The target was a heavy-metal-associated domain-containing protein from Fluviicola. Its binding site consisted mainly of strands and loops, where hydrophobic side chains lay among charged and polar ones.

Target sequence: MIKLLLAILAFTTIGFSAYSQQSDLDGSKRYIKIIIDSEVSSEAQSEITNAFKQIPGVKTSRMDNTTHIFLGIYEPNENLLEQTFTNWFTNHGYEIACYYDAVYTEGAMINLSKNNCR

Starting minibinder, 74 residues: MPLWEQTMELIQRLAFKAIKEAKNKKEAREVLRIAEGLLDEVVEANGQDVKPTARQYSNNIVAFAQYRFGIEDD

A model of the two together, with the target as the first chain:
């Protein structure tokens, strides 16, 4: 019992520190959804979509002004992480209500709302 | 989860399976057209309040097709 408790403590400490990002530079795909809590014009919607589409590693970029949700599908690398997306929005004056970033497997993704985001 | 939302989730699951089996962009676009029509029918039956949810399901399906086949919105 004591050995199991020590293993659990060591595992939780290592897991929290080592794998918060999960180094997926070897082919994992991720998605990010961001709820924008600011006005996004039709012109801005197109500009946002095209800005990310130009970045190597971004497979899909969709800004939808009906839901106010940005959706990106990407292969992470040193210059393309979840913060690449969230910082872009804040640096361009947009307010983020919340976001969710996770591994993308065969199209599966959550529907994001203010009730289920971080 | 309400039945209308379960119906939309089912439409999404079927659309994903059909996109996985599509051989090319043309077949994937056909799946998108069918899925959008089905989502529109659920909105029509349940009122405009469910439209934002239907839009999110539509966007998920389009994103999957874009990811697999490079389909453009334009």
């Amino acid at each position: 019992m004591i050995k199991l408790l020590l293993a659990i403590l060591a595992f939780t400490t290592i897991g929290f520190s080592a794998y918060s990002q999960q180094s997926d530079l070897d082919g994992s795909k991720r998605y990010i959804k961001i709820i924008i809590d600011s006005e996004v014009s039709s012109e801005a919607q197109s500009e946002i979509t095209n800005a990310f589409k130009q970045i190597p590693g971004v497979k899909t970029s969709r800004m939808d002004n009906t839901t106010h949700i940005f959706l990106g599908i990407y292969e992470p690398n040193e210059n393309l992480l979840e913060q690449t997306f969230t910082n872009w929005f804040t640096n361009h004056g947009y307010e983020i209500a919340c976001y969710y970033d996770a591994v993308y497997t065969e199209g599966a993704m959550i529907n994001l709302s203010k009730n289920n985001c971080r | 989860m309400p039945l209308w939302e379960q119906t939309m989730e089912l439409i999404q699951r079927l659309a994903f399976k059909a996109i996985k089996e599509a051989k090319n962009k043309k077949e994937a676009r056909e799946v998108l057209r069918i899925a959008e029509g089905l989502l529109d029918e659920v909105v029509e039956a349940n009122g405009q309040d469910v439209k934002p949810t239907a839009r999110q399901y539509s966007n998920n399906i389009v994103a999957f097709a874009q990811y697999r086949f490079g389909i453009e919105d334009d």

All structures and outcomes here were computed rather than measured, and real binding may differ. Each mutant was compared with its parent, the best design up to that point, and every substitution was in the binder.

## Mutant 1

Changing Asn60 to Gln and Gln66 to Tyr, both in helix 3, made the modelled interaction much weaker. Gln60 kept the hydrogen bond to target Lys33 but lost the one to Asn111. Tyr66 still lay against target Thr60 and also reached Lys53. Either substitution could have been responsible.

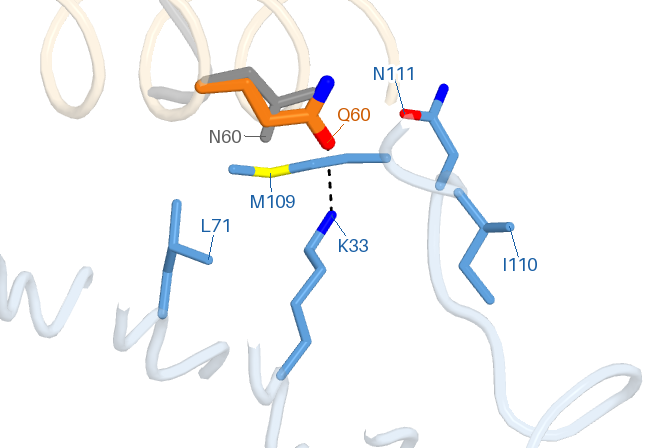
Asn60 to Gln, with the old side chain in gray, the new in orange, and target residues including Lys33 and Asn111 in blue. These views use one predicted model apiece and draw its polar contacts as dashes; only those that persist from model to model count as bonds in the text.

## Mutant 2

Tyr57 to Leu with Gln66 to Tyr, in helix 3, ranked far lower. The positions kept their respective target partners, Asn111 and Thr60, while binder Val62 and Phe64 lost contacts. Tyr66 was common to both mutants so far, suggesting a poorly tolerated ring, although it was never tested alone.

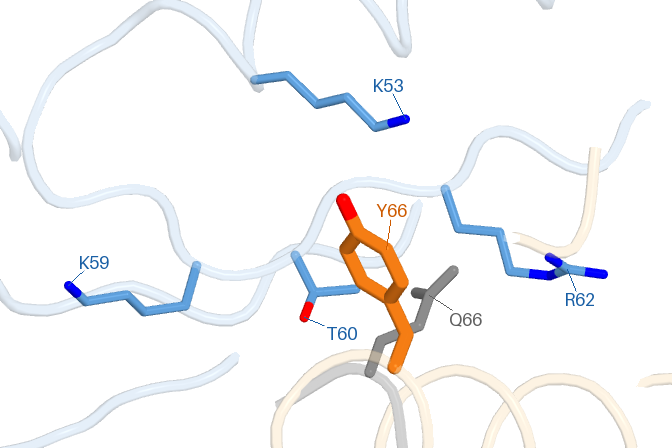
Gln66 to Tyr, near target Lys53 and Thr60.

## Mutant 3

Lys20 to Arg, in helix 1, left the ranking about level. Lysine had formed a salt bridge with target Glu106, whereas arginine only grazed it, so the bridge probably contributed little.

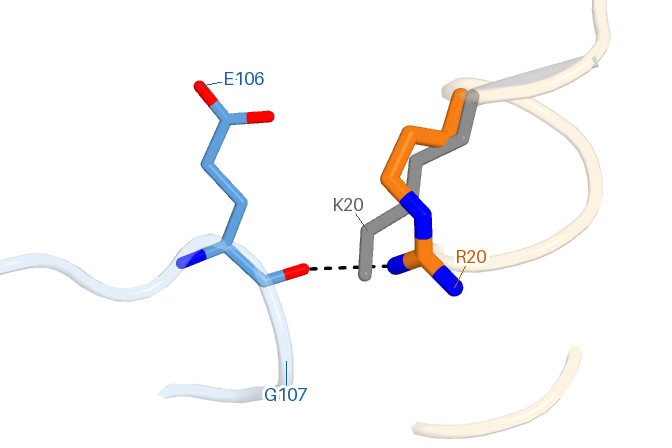
Lys20 to Arg, with target Glu106 and Gly107.

## Mutant 4

With Tyr57 to Thr and Phe64 to Val in helix 3, the modelled interaction grew stronger. Thr57 hydrogen-bonded to target Asn111, where tyrosine had simply rested. Val64 met target Tyr104 in place of Glu106 and Gly107. Binder Gln12 and Phe16 also gained contacts with target Met109, perhaps because removing two bulky rings let that loop fit better. Both substitutions were carried forward, their separate effects unknown.

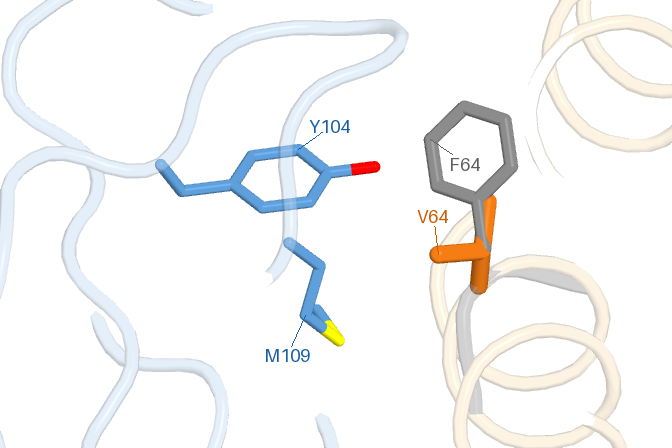
Phe64 to Val, beside target Tyr104 and Met109.

## Mutant 5

Glu41 to Gly, in helix 2, made no appreciable difference. The glutamate had only brushed target Lys3, and glycine made no lasting contact, as suited a peripheral position.

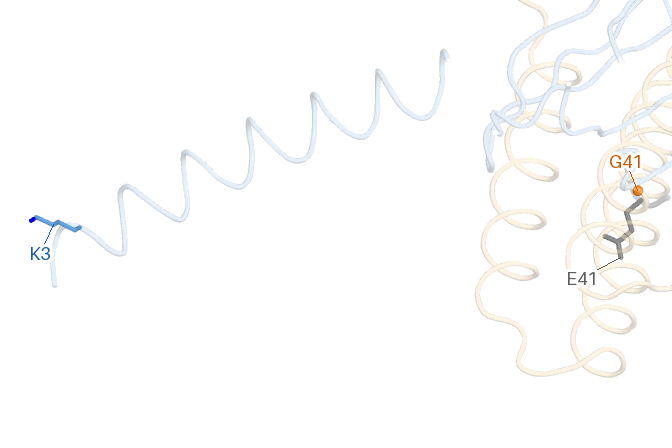
Glu41 to Gly, with target Lys3.

## Mutant 6

Lys20 to Arg in helix 1, paired with Ile71 to Val in a loop, ranked alongside the parent. Arg20 kept a salt bridge to target Glu106 but lost another to Asp24. Neither residue at position 71 steadily engaged the target.

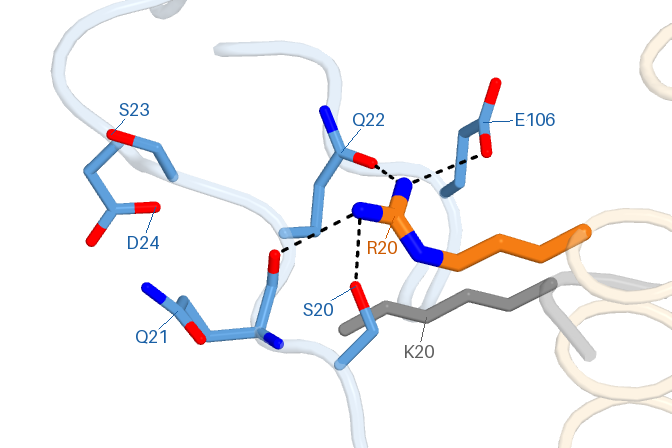
Lys20 to Arg, near target Asp24 and Glu106.

## Mutant 7

The ranking hardly moved with Glu21 to Gln in helix 1 and Asp73 to Ile in the terminal loop. Position 21 gave up only marginal contacts. Position 73 lost its salt bridge to target Arg62, which therefore seemed dispensable.

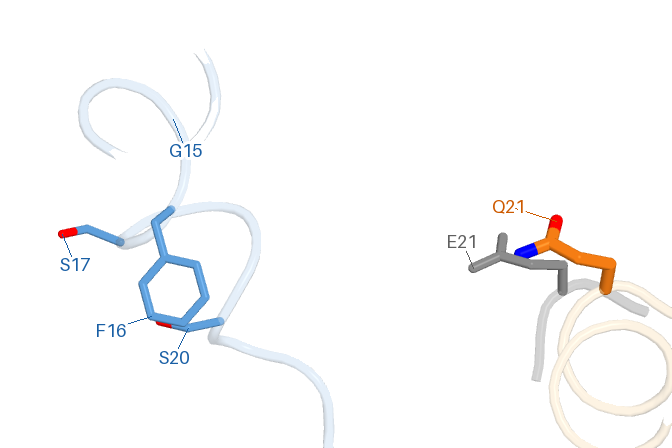
Glu21 to Gln, near target Gly15 and Ser20.

## Mutant 8

Glu30 to Met in helix 2 and Gln56 to Leu in helix 3 greatly weakened the modelled interaction. Met30 settled against target Ile14, which glutamate had scarcely reached. Gln56 had hydrogen-bonded to target Lys33 and the backbone of Leu112 while touching Ile69; leucine lost these contacts and lay against Thr67 and Asn111. Its side chain's inability to form hydrogen bonds was a likely cause, though the pairing left this unproven.

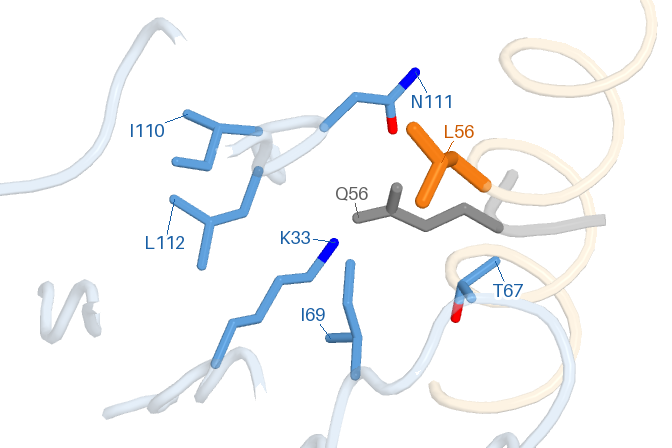
Gln56 to Leu, among target Lys33, Thr67, Asn111 and Leu112.

## Mutant 9

Phe16 to Met, in helix 1, ranked about the same. Methionine retained contact with target Gly107 but not Met109, and the binder shifted its position. An aromatic ring was apparently not essential here.

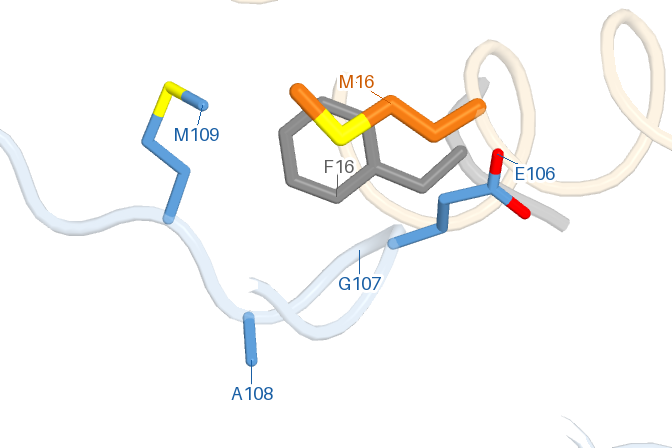
Binder Phe16 to Met, with target Gly107 and Met109.

## Mutant 10

Asn59 to Glu, in helix 3, strengthened the modelled interaction. Asparagine had hydrogen-bonded to target Arg62 and Asp64. Glutamate instead formed a salt bridge with that arginine, which presumably outweighed repulsion from the nearby aspartate. Glu59 became part of the parent.

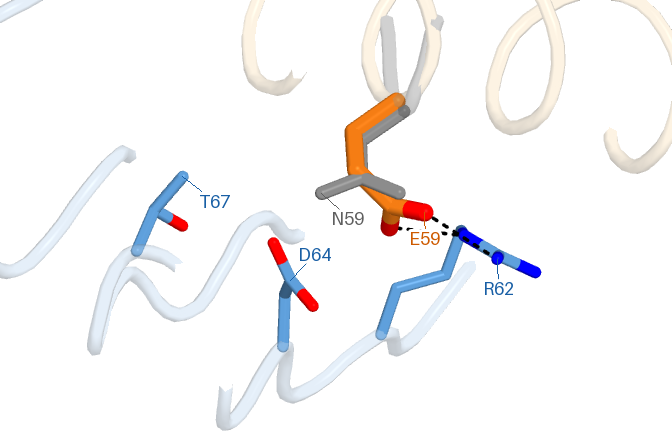
Asn59 to Glu, beside target Arg62 and Asp64.

## Mutant 11

Changing Gln56 to Glu in helix 3 left the modelled interaction essentially unchanged. The hydrogen bond to target Lys33 became a salt bridge, and contacts with Ile69, Asn111 and the Leu112 backbone survived. Taken with the leucine mutant, this suggested that shape and hydrogen bonding mattered more than charge. The parent kept Gln56.

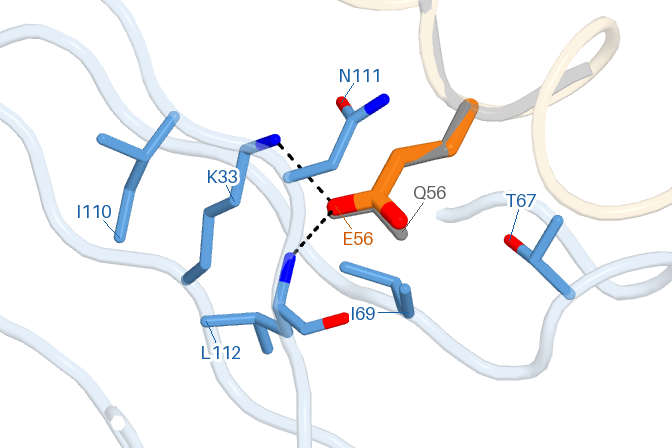
Gln56 to Glu, among target Lys33, Ile69, Asn111 and Leu112.

## Mutant 12

Gln12 to Arg, in helix 1, ranked lower. Glutamine had hydrogen-bonded to the target backbone at Met109, whereas the longer arginine bonded at Gly107. The original bond may have held the helix more favorably against this loop.

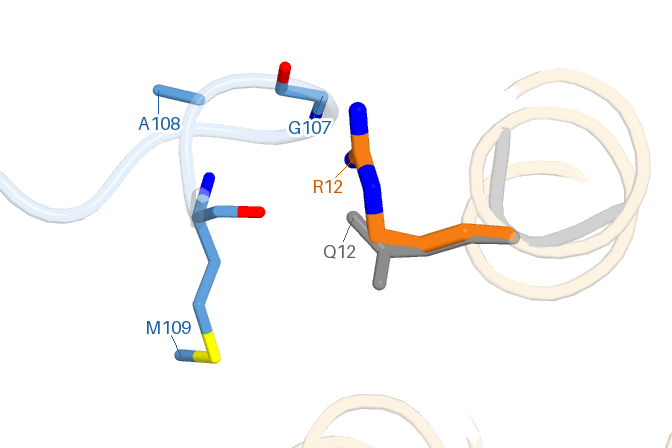
Gln12 to Arg, with target Gly107, Ala108 and Met109.

## Mutant 13

A much weaker modelled interaction followed Arg55 to Thr and Val62 to Glu in helix 3. Thr55 still touched target Thr66 and Thr67 but could not replace arginine's salt bridge to Asp64. Binder Glu62 gained a bridge to target Arg62. The lost bridge may have mattered more, or Glu62 may have crowded negative charge beside binder Glu59.

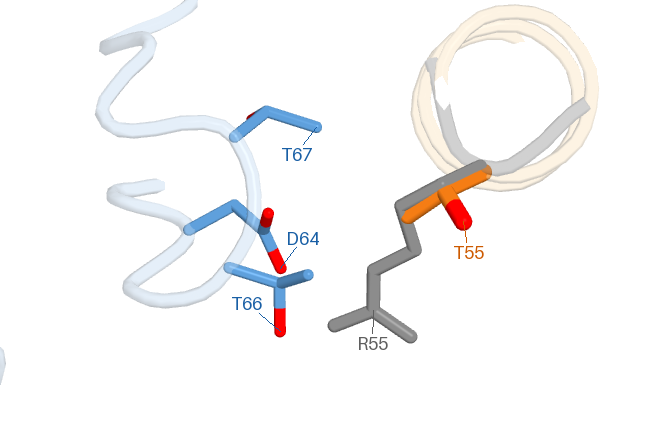
Arg55 to Thr, near target Asp64, Thr66 and Thr67.

## Mutant 14

Glu59 to Tyr and Arg68 to Met, in helix 3, ranked far below the parent. Tyr59 lay against target Arg62 and Asp64 without glutamate's salt bridge. Met68 exchanged a bridge to target Glu106 for contact with Leu25. Packing probably could not compensate for losing one or both charge pairs.

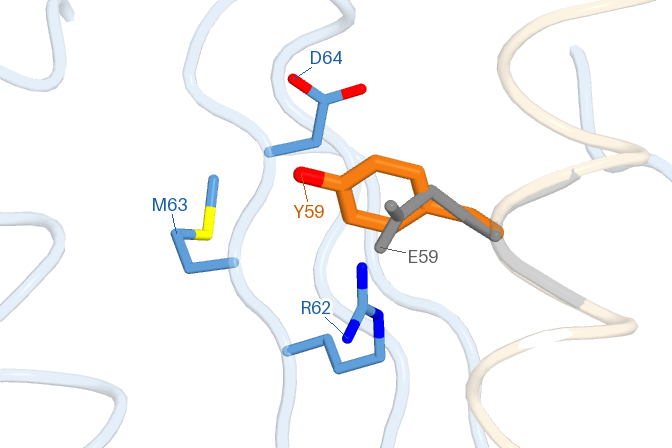
Glu59 to Tyr, beside target Arg62 and Asp64.

## Mutant 15

Together, Asn60 to Asp and Val62 to Arg in helix 3 ranked higher. Asp60 replaced hydrogen bonds to target Lys33 and Asn111 with a salt bridge to Lys33, still touching Met109. Binder Arg62, like valine before it, rested against target Arg62, now bringing like charges together, and binder Thr57 lost its bond to target Asn111. The new bridge was a plausible source of the gain, as was added packing by binder Gln12 and Phe16, but neither substitution was isolated. Both were retained.

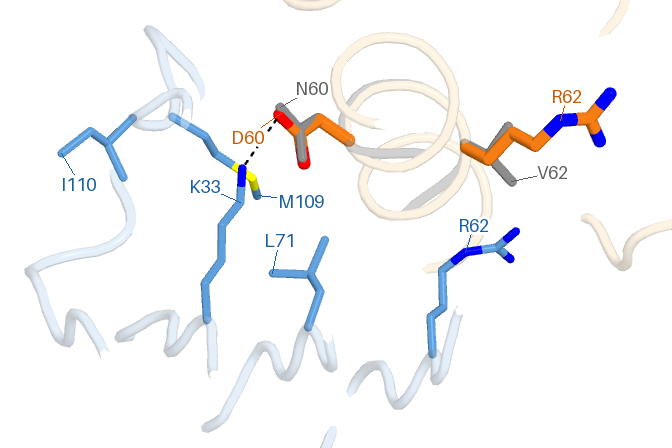
Asn60 to Asp and Val62 to Arg, with target Lys33, Arg62 and Met109.

## Mutant 16

Ala63 to Phe, in helix 3, weakened the modelled interaction. Alanine had sat against target Leu71; the ring also reached Thr60, Ser61, Arg62, Gly72 and Ile73. However, binder Gln66 lost contact with target Thr60, and binder Glu72 lost its salt bridge to target Lys53. The extra bulk seemingly disturbed the neighboring fit.

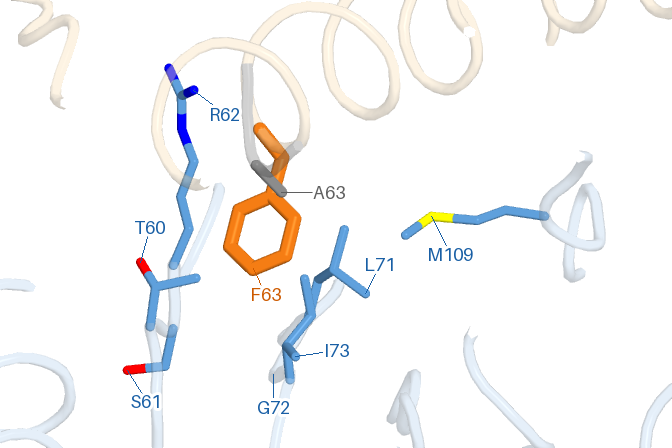
Ala63 to Phe, among target Thr60, Arg62, Leu71 and Ile73.

## The resulting design

Mutant 15 was the best design and ranked far above the start. It carried Tyr57 to Thr, Asn59 to Glu, Asn60 to Asp, Val62 to Arg and Phe64 to Val.

Final sequence: MPLWEQTMELIQRLAFKAIKEAKNKKEAREVLRIAEGLLDEVVEANGQDVKPTARQTSEDIRAVAQYRFGIEDD

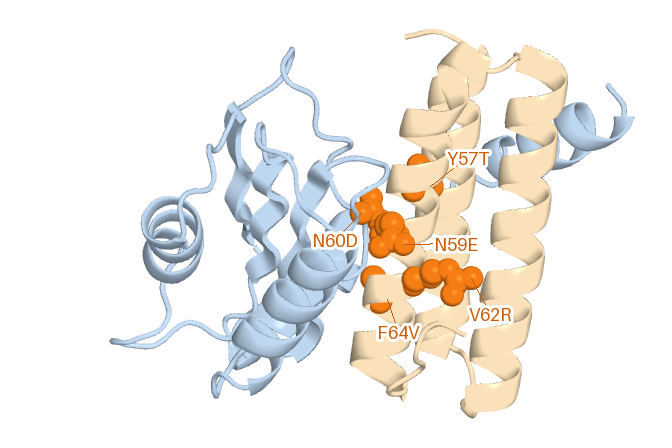
The final complex, with the target in pale blue, the binder in pale orange and the substituted side chains as orange spheres.

The predictions favored an interface carried by helix 3, with complementary charges: binder Arg55, Glu59, Asp60 and Arg68 opposite target Asp64, Arg62, Lys33 and Glu106, respectively. Of these, only Glu59 was supported by a single substitution. They also favored hydrogen-bonding Gln or Glu at binder position 56, a small residue at 63, Thr57 together with Val64, and Arg62 in company with Asp60. Binder Tyr67 lay against target Ile73 and Tyr104 but was never varied. In helix 1, the preferred residues were Gln12, bonded to the target backbone, and hydrophobic Phe or Met at 16.

The predictions argued against Arg at binder position 12 and Phe at 63. Less certainly, because the evidence came from paired substitutions, they disfavored Tyr at 66, Leu at 56 and the removal of charge at 55, 59 or 68.